Engineer: The site on EthD, an ethyl tert-butyl ether degradation protein from Helotiales, mixes greasy side chains, a few charges and exposed backbone across helices, strands and a loop. How does a nanobody cover the nonpolar parts while satisfying the polar ones?

The target is MASQEIVVTLLYPATEKFDMNYYLTSHMATVEKQFTPTGLTKWQVVKAAPDTGYSTVCHLWFKSKEAADECFASAGNIMADIPNYTDVKPVTIGGQVVGGN

The starting nanobody is QVQLQESGGGTVQPGGSLKLSCSAAPEYMPFFELIGWFRQAPGQEREFVAGILSVGGRTYYADSVKGRFTISRDNAMNAVYLQMNSVKAEDTAVYYCAADFILQRSSAEEDYSYWGQGTQVTVSS

In silico complex, binder last:
Amino acid sequence: MASQEIVVTLLYPATEKFDMNYYLTSHMATVEKQFTPTGLTKWQVVKAAPDTGYSTVCHLWFKSKEAADECFASAGNIMADIPNYTDVKPVTIGGQVVGGN
Amino acid sequence: QVQLQESGGGTVQPGGSLKLSCSAAPEYMPFFELIGWFRQAPGQEREFVAGILSVGGRTYYADSVKGRFTISRDNAMNAVYLQMNSVKAEDTAVYYCAADFILQRSSAEEDYSYWGQGTQVTVSS
């Protein structure tokens, strides 16, 4: 039986304006505080090579799709914070975790 | 909370064109992995029309509209459009914008969590 756990990945297009310190210490701290009670289980931020077309990648693990939906539907303040660290909007991809260590 | 809004519906002659738009508050639009259009004619089940993905911008169309309808995304306007060309009488329906933050299946109505109220498109002489 497949796991209910899902990952949502946010990919920020390459930009010269991404404040990584603010992102890690302020934005993601708010995400963790607000989403953990609802079902966020892990997050990870990756700095990608700019030649890939993306510069920052965020992975969010949720216990279920329902938990992720609830988190995003209540996340207006988190989503409105994006201009404080970057001038781009992320693209998203999500999916069921079907394996790992 | 999350609200989708359709606009652009109306009456159009057979063979004509009409452009529908779907919007949500700017803070939610970038986070939908999937945005799509469905339609329902009187006495019919709701059917998939078109969808667009966030990553890569891949598009999907029902066979009945391929070559005539185009779905597109405008990130600057925080909107998704359905350009309807060469419209036919059978295109008469209420058109619904639908979206979801996490994709399961792109054409399955039950996998879309958020829906607009619908906009009427009437194809008539």
């Amino acid at each position: 039986m497949a796991s209910q756990e899902i990952v949502v990945t946010l990919l920020y297009p390459a930009t010269e304006k991404f404040d990584m310190n603010y992102y890690l210490t302020s934005h993601m701290a708010t995400v963790e505080k607000q989403f953990t009670p609802t079902g966020l289980t892990k997050w990870q931020v990756v700095k990608a090579a700019p030649d890939t077309g993306y510069s920052t990648v965020c992975h969010l693990w949720f216990k279920s799709k329902e938990a992720a939906d609830e988190c995003f539907a209540s996340a207006g303040n988190i989503m409105a914070d994006i201009p404080n660290y970057t001038d781009v909007k992320p693209v998203t991809i999500g999916g069921q975790v079907v394996g790992g260590n | 909370q999350v609200q989708l809004q359709e606009s652009g519906g109306g009456t159009v002659q057979p063979g004509g064109s009409l452009k529908l738009s779907c919007s949500a508050a700017p803070e939610y639009m970038p986070f939908f992995e999937l945005i799509g259009w469905f339609r329902q004619a009187p006495g019919q089940e709701r059917e998939f029309v078109a969808g667009i993905l966030s990553v890569g911008g891949r598009t999907y169309y029902a066979d009945s509209v391929k070559g005539r309808f185009t779905i597109s995304r405008d990130n600057a306007m925080n909107a998704v459009y359905l350009q309807m060309n060469s419209v036919k009488a059978e295109d008469t329906a209420v058109y619904y914008c639908a979206a979801d933050f996490i994709l399961q299946r792109s054409s399955a109505e039950e996998d879309y969590s958020y829906w607009g109220q619908g906009t009427q498109v009437t194809v008539s002489s």

Analyst: All structures and outcomes here are computational predictions, not experimental measurements. Numbering runs sequentially along each chain, without an antibody scheme. At the start, the binder's CDR1 rests Tyr28 and Phe31 against target Met79, CDR2 meets the strand from Val91 to Ile93, and CDR3 reaches Val8, Lys65 and Phe72. Each mutant is compared with the parent, the best design so far.

Engineer: What does proline 30 to arginine do in CDR1?

Analyst: It ranks level with the parent and is not kept. Arginine lies against target Lys89, as proline does. Binder Ser113 and Tyr114 gain hydrogen bonds to target Asp69, but contacts with Leu10, Thr92 and Ile93 go, so the differences may cancel.

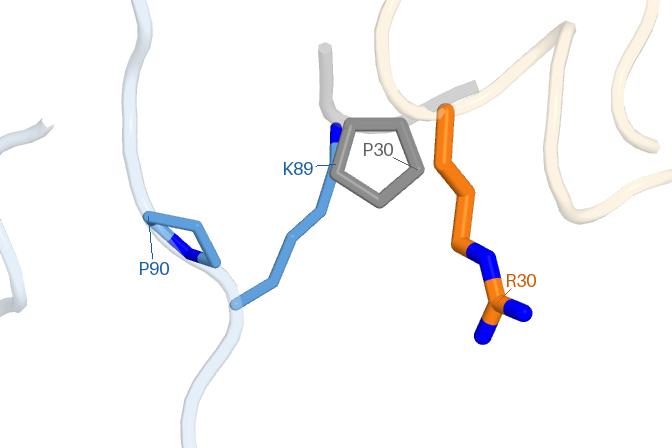
Proline 30 to arginine near target Lys89 and Pro90, with the old side chain gray, the new one orange and target residues blue. Here and below, any dashes link polar atoms that lie close in one sampled model; the text follows the consensus of the predictions, so the two can differ.

Engineer: And tyrosine 28 to phenylalanine?

Analyst: No real difference is expected, so tyrosine stays. Phenylalanine touches target Ala73 but gives up the hydrogen bond to its backbone and the contact with Met79. The hydroxyl seems dispensable in this parent.

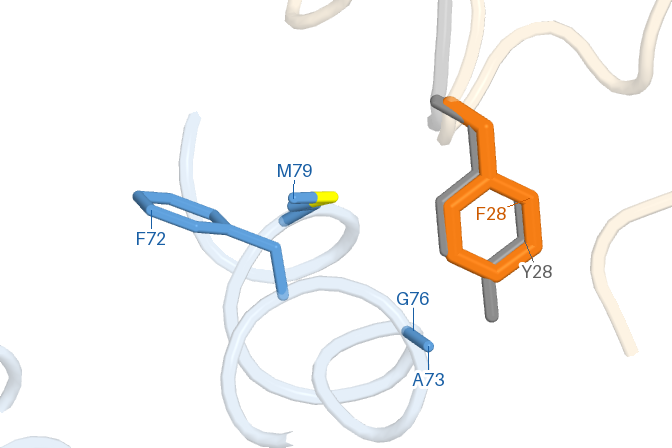
Tyrosine 28 to phenylalanine beside target Phe72, Ala73, Gly76 and Met79.

Engineer: What about combining proline 30 to arginine, glutamate 33 to glutamine and serine 113 to proline?

Analyst: The combination is expected to help and becomes the parent. Binder Arg30 makes a backbone hydrogen bond with target Lys89. Where Glu33 meets target Ile93 and Gly94, Gln33 packs against Val91 and Thr92 and bonds to the backbone of Pro90 and Thr92. An amide can both donate and accept hydrogen bonds, which plausibly suits exposed backbone. In CDR3, Pro113 rests on target Asp69, which serine only grazes. Arginine alone makes little difference, but the credit cannot be divided further.

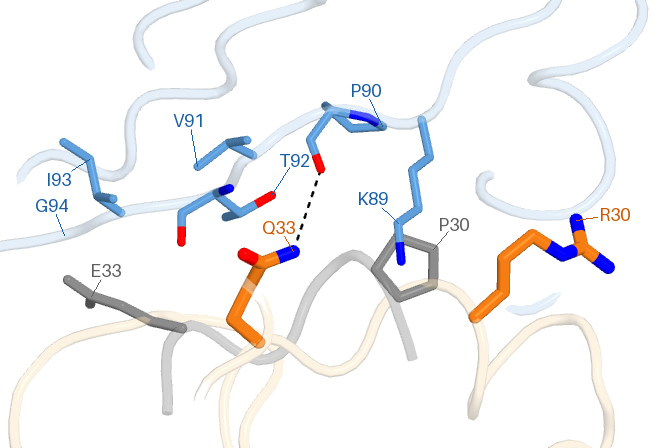
Glutamate 33 to glutamine and proline 30 to arginine along target Lys89 to Gly94.

Engineer: How does glutamine 33 to tyrosine fare?

Analyst: It ranks lower, and glutamine remains. The ring hardly reaches target Thr92 and makes neither of glutamine's hydrogen bonds. Binder Ile102 and Leu103 also lose their contacts with target Phe72 and Ile93. A rigid aromatic group probably cannot follow the strand as the slim amide does.

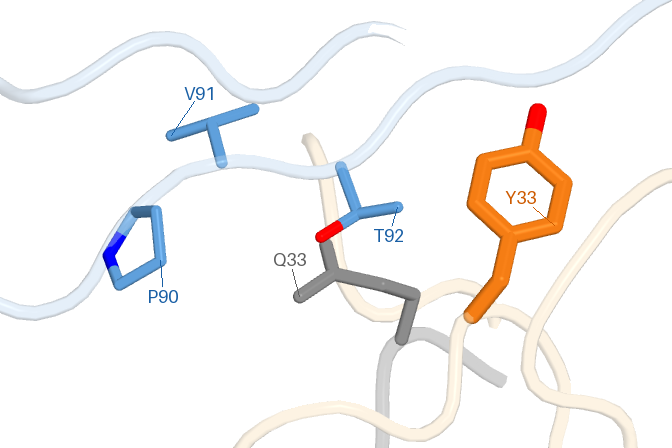
Glutamine 33 to tyrosine beside target Pro90, Val91 and Thr92.

Engineer: Suppose we change tyrosine 28 to lysine.

Analyst: The ranking hardly moves, and the parent stands. Lysine trades the ring's packing on target Gly76 and Met79 for a hydrogen bond to the Ala73 backbone. Binder Phe31 and Gln33 lose contact with target Pro90, apparently at little net cost.

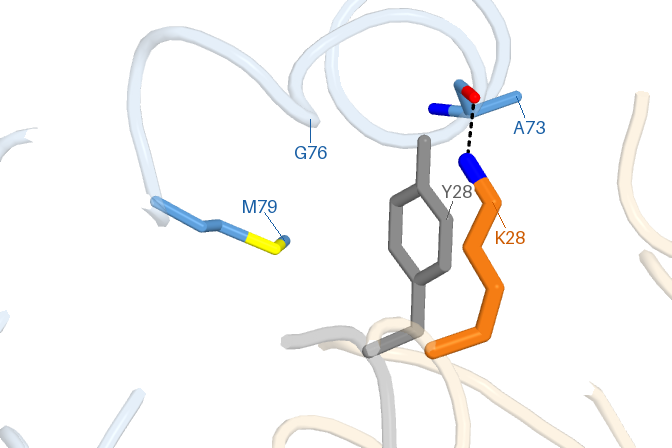
Tyrosine 28 to lysine near target Ala73, Gly76 and Met79.

Engineer: In CDR2, what comes of valine 55 to isoleucine?

Analyst: It is expected to be neutral and is left out. Both branched side chains rest on target Val91, and the extra carbon finds no new partner.

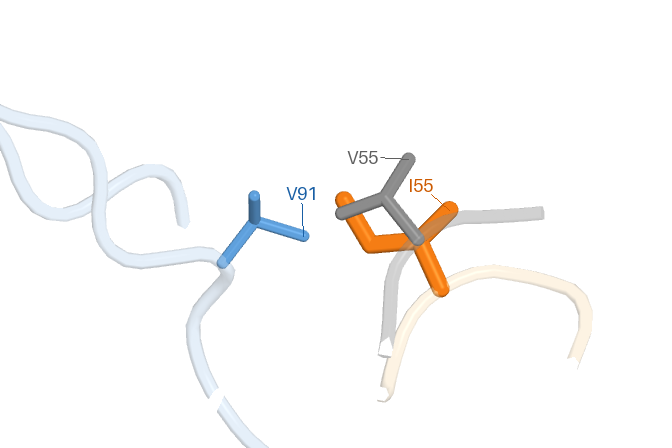
Valine 55 to isoleucine beside target Val91.

Engineer: And phenylalanine 31 to tyrosine?

Analyst: This mutant ranks far higher and takes over as parent. The ring keeps the same target neighbors: Met79, Ile82, Lys89 and Pro90. Elsewhere, binder Val2 gains a backbone hydrogen bond with target Ala73, Glu27 packs against Gly76 and Tyr28 bonds to the Gly76 backbone, while Arg30 loses its bond to Lys89. The hydroxyl has no evident bonding partner, so the gain may come from the loop settling better against the helix.

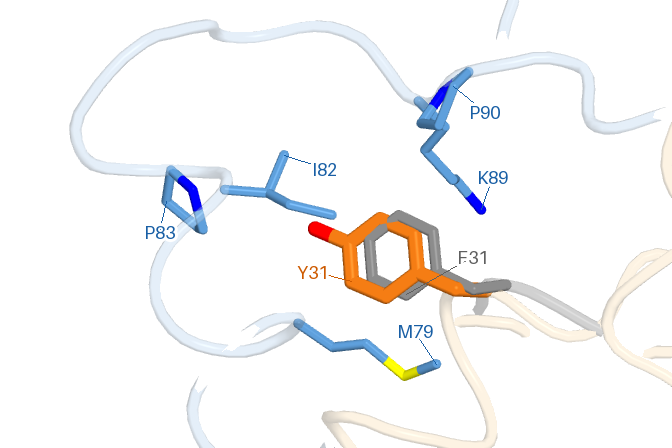
Phenylalanine 31 to tyrosine among target Met79, Ile82, Pro83, Lys89 and Pro90.

Engineer: With that parent, what does tyrosine 28 to arginine do?

Analyst: The two rank about equally, so tyrosine is retained. Arginine preserves the packing on target Gly76 and Met79, and bonds to the backbone of Phe72 and Ala73 instead of Gly76. Its long stem and flat, hydrogen-donating tip seem able to stand in for the ring and hydroxyl.

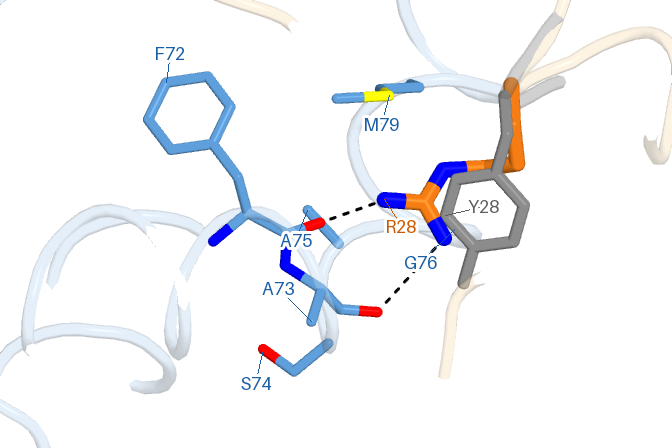
Tyrosine 28 to arginine along target Phe72 to Gly76 and Met79.

Engineer: Take tyrosine 31 to lysine, isoleucine 102 to methionine and tyrosine 114 to glutamate together.

Analyst: They are expected to hurt badly and are dropped. No reliable bound arrangement emerges, so only the old contacts can be read. Binder Tyr31 fills the patch around target Met79, Ile102 touches Val8, Phe72 and Ile93, and Tyr114 bonds to the Asp69 backbone and covers Ala73. Swapping two rings for charges could disrupt that packing, and glutamate might repel Asp69, but no single change can be blamed.

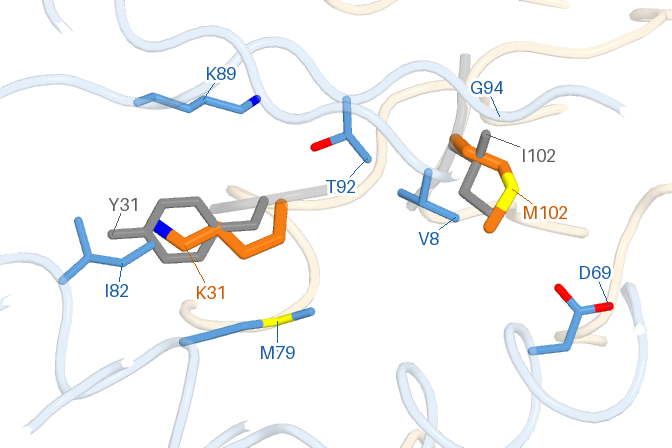
Isoleucine 102 to methionine and tyrosine 31 to lysine, with target Val8, Met79, Ile82 and Lys89 among the residues drawn.

Engineer: What about tyrosine 28 to lysine on the present parent?

Analyst: Here it ranks far lower and is discarded. Lysine only brushes target Ala73, losing tyrosine's hold on Gly76 and Met79. Binder Val2 and Glu27 also lose their helix contacts, despite new hydrogen bonds from CDR3. Positive charge alone is an unlikely cause, since arginine is tolerated. The same change makes little difference before Tyr31 arrives, which suggests that this parent depends more on packing at position 28.

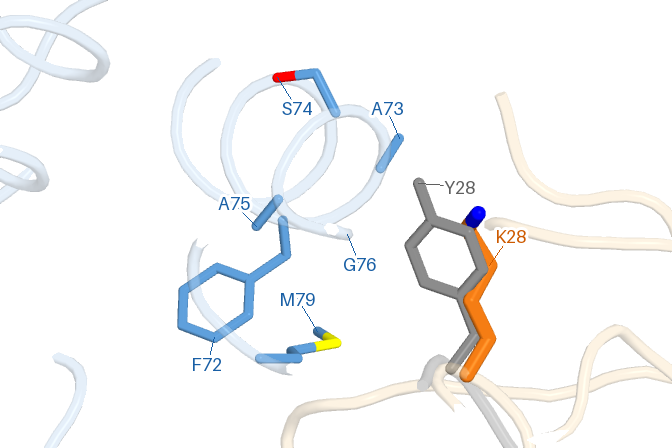
Tyrosine 28 to lysine along target Phe72 to Gly76 and Met79.

Engineer: What if we revert arginine 30 to proline?

Analyst: That is expected to neither help nor hurt, and arginine stays. Either residue lies against target Lys89, so the positive charge appears unnecessary.

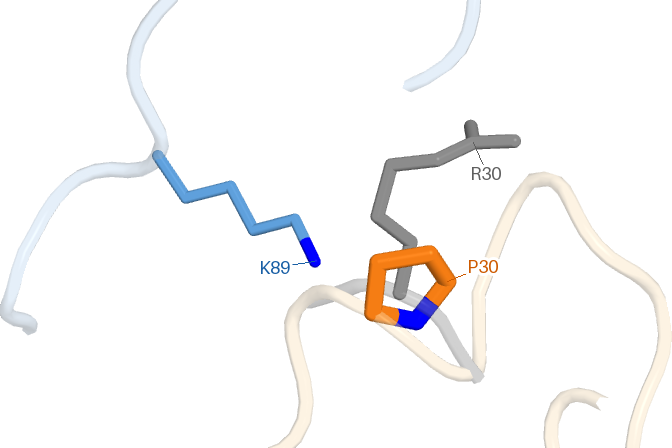
Arginine 30 to proline next to target Lys89.

Engineer: In CDR3, how do isoleucine 102 to leucine, leucine 103 to phenylalanine and proline 113 to tryptophan fare together?

Analyst: The mutant ranks much lower, with no dependable placement on the target, and the parent holds. In the parent, Ile102 fits against target Val8, Phe72 and Ile93, Leu103 pairs its backbone with Thr92 and touches Ile93, and Pro113 meets Asp69. Altered branching and two bulky rings may crowd the fit, though their effects are not separated.

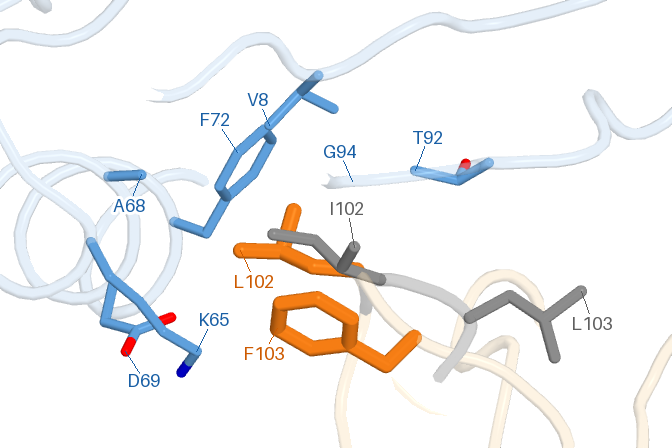
Isoleucine 102 to leucine and leucine 103 to phenylalanine, with target Val8, Phe72, Thr92 and Gly94 among the residues drawn.

Engineer: And aspartate 111 to serine?

Analyst: It is expected to help, and this mutant is the new parent. Both residues scarcely touch target Lys65, so the contacts do not explain the gain. Removing a charge might ease the loop's own conformation, but that is conjecture.

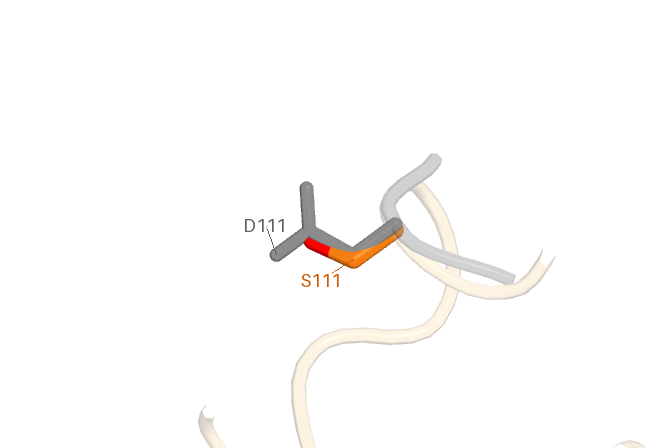
Aspartate 111 to serine, with no target residue close enough to draw.

Engineer: What happens with leucine 103 to proline?

Analyst: It ranks lower, so leucine is kept. The backbone hydrogen bond to target Thr92 and the packing on Ile93 both disappear. Proline lacks a backbone NH and restricts the chain's shape, which likely spoils pairing with the strand. Binder Gln33 also loses contacts, and a new salt bridge from Asp100 to target Lys65 does not compensate.

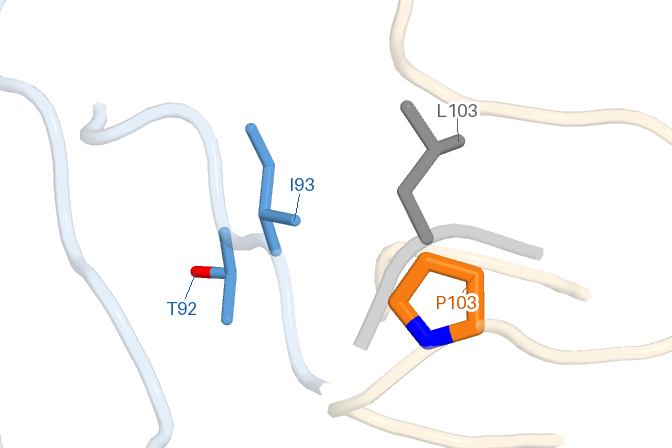
Leucine 103 to proline beside target Thr92 and Ile93.

Engineer: Consider tyrosine 31 to leucine, valine 55 to alanine and leucine 103 to isoleucine.

Analyst: That set is expected to hurt severely and is not carried forward. Binder Leu31 keeps only target Met79 of the ring's partners, and Ala55 barely reaches Val91. Ile103 retains the strand pairing and adds a backbone bond to target Gly94, but the nanobody shifts and its N-terminus leaves Ala73. Lost nonpolar coverage is a plausible cause, though none of the changes is isolated.

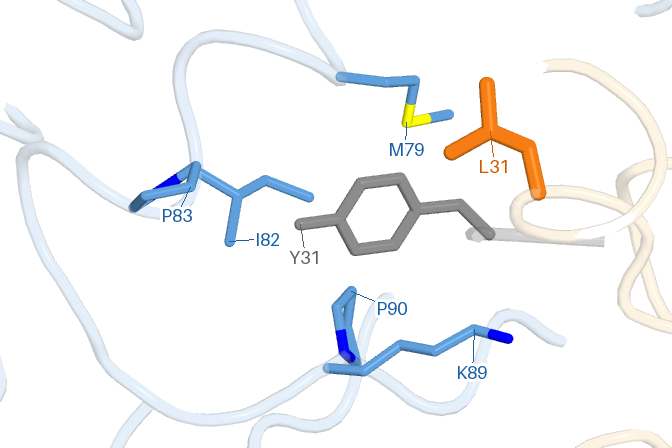
Tyrosine 31 to leucine among target Met79, Ile82, Pro83, Lys89 and Pro90.

Engineer: What about methionine 29 to phenylalanine?

Analyst: It ranks alongside the parent, which stays. Neither side chain has a lasting contact with the target, and binder Gln1 slipping off target Ala73 seems to cost little.

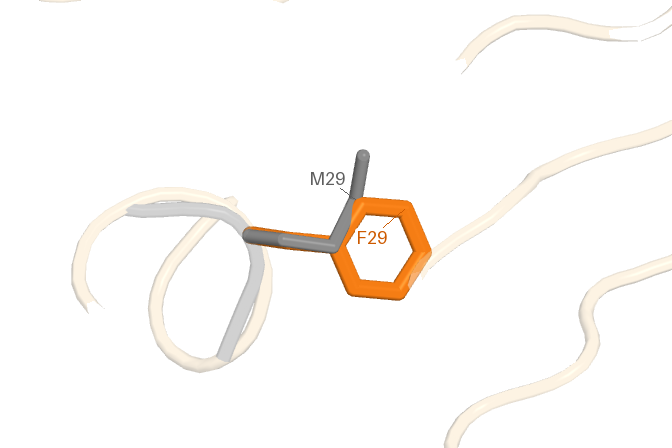
Methionine 29 to phenylalanine, with no target residue near enough to show.

Engineer: And valine 55 to isoleucine in this background?

Analyst: Again the ranking is essentially unchanged, and valine remains. Target Val91 is still the only partner, so the added bulk seems to buy nothing.

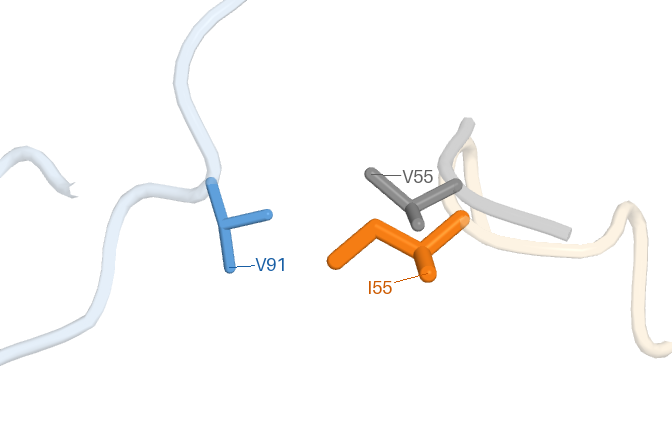
Valine 55 to isoleucine against target Val91.

Engineer: How does arginine 30 to histidine do?

Analyst: A large drop puts it well below the parent, and it is set aside. Histidine keeps both the packing and the backbone hydrogen bond that arginine makes with target Lys89 in this parent, so local contacts do not explain the result. Binder Gln1 and Val2 lose target Ala73 and Glu27 loses Gly76, while CDR3 gains contacts with Lys65. Since proline is tolerated, a disturbed loop position seems likelier than a missing charge.

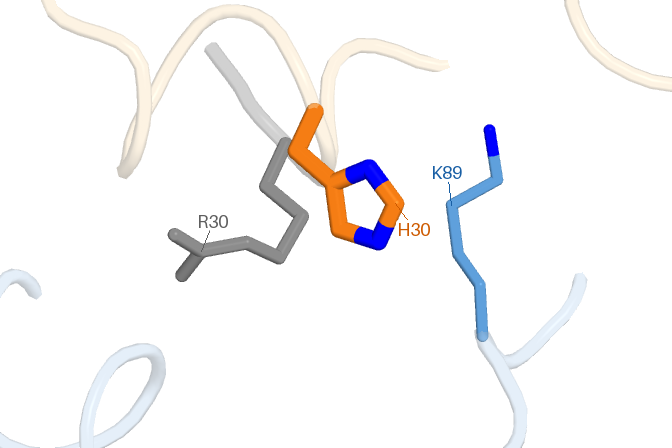
Arginine 30 to histidine next to target Lys89.

Engineer: Which design comes out best overall?

Analyst: The one carrying proline 30 to arginine, phenylalanine 31 to tyrosine, glutamate 33 to glutamine, aspartate 111 to serine and serine 113 to proline. It ranks far higher than the start, and its interface is modelled with confidence.

Its sequence is QVQLQESGGGTVQPGGSLKLSCSAAPEYMRYFQLIGWFRQAPGQEREFVAGILSVGGRTYYADSVKGRFTISRDNAMNAVYLQMNSVKAEDTAVYYCAADFILQRSSAEESYPYWGQGTQVTVSS

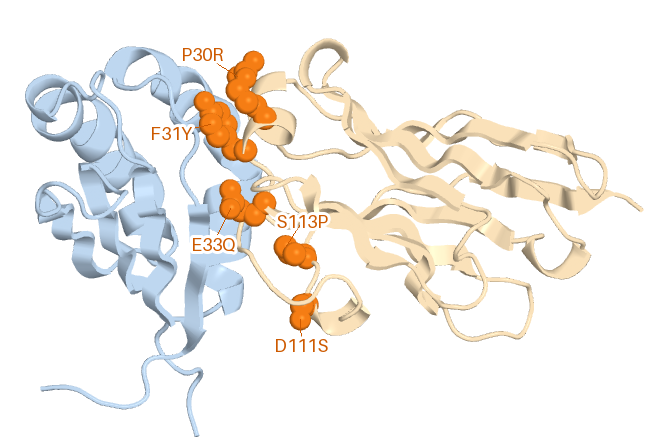
The whole final complex, with the target pale blue, the binder pale orange and the side chains that differ from the start as orange spheres.

Engineer: So what does this target want from a binder?

Analyst: The predictions favor a CDR1 that lies closely along the target helix from Ala73 to Met79. That means tyrosine at binder position 31, against target Met79, Ile82 and Pro90, and tyrosine or arginine at 28, combining packing with hydrogen bonds to backbone. Along the target strand, they favor glutamine at binder 33, valine or isoleucine at 55, and a nonpolar residue such as leucine at 103 whose backbone can pair with Thr92. Binder Phe101 and Ile102 cover further nonpolar surface, though neither is varied alone. Position 30 accepts arginine or proline, and serine is preferred to aspartate at 111.

They disfavor tyrosine at 33, proline at 103, histidine at 30 and, once Tyr31 is present, lysine at 28. The combinations that remove the ring at 31 or enlarge CDR3 side chains also rank far lower. A salt bridge to target Lys65 appears in several lower-ranking mutants, so it seems a poor substitute for a close fit to the helix and strand.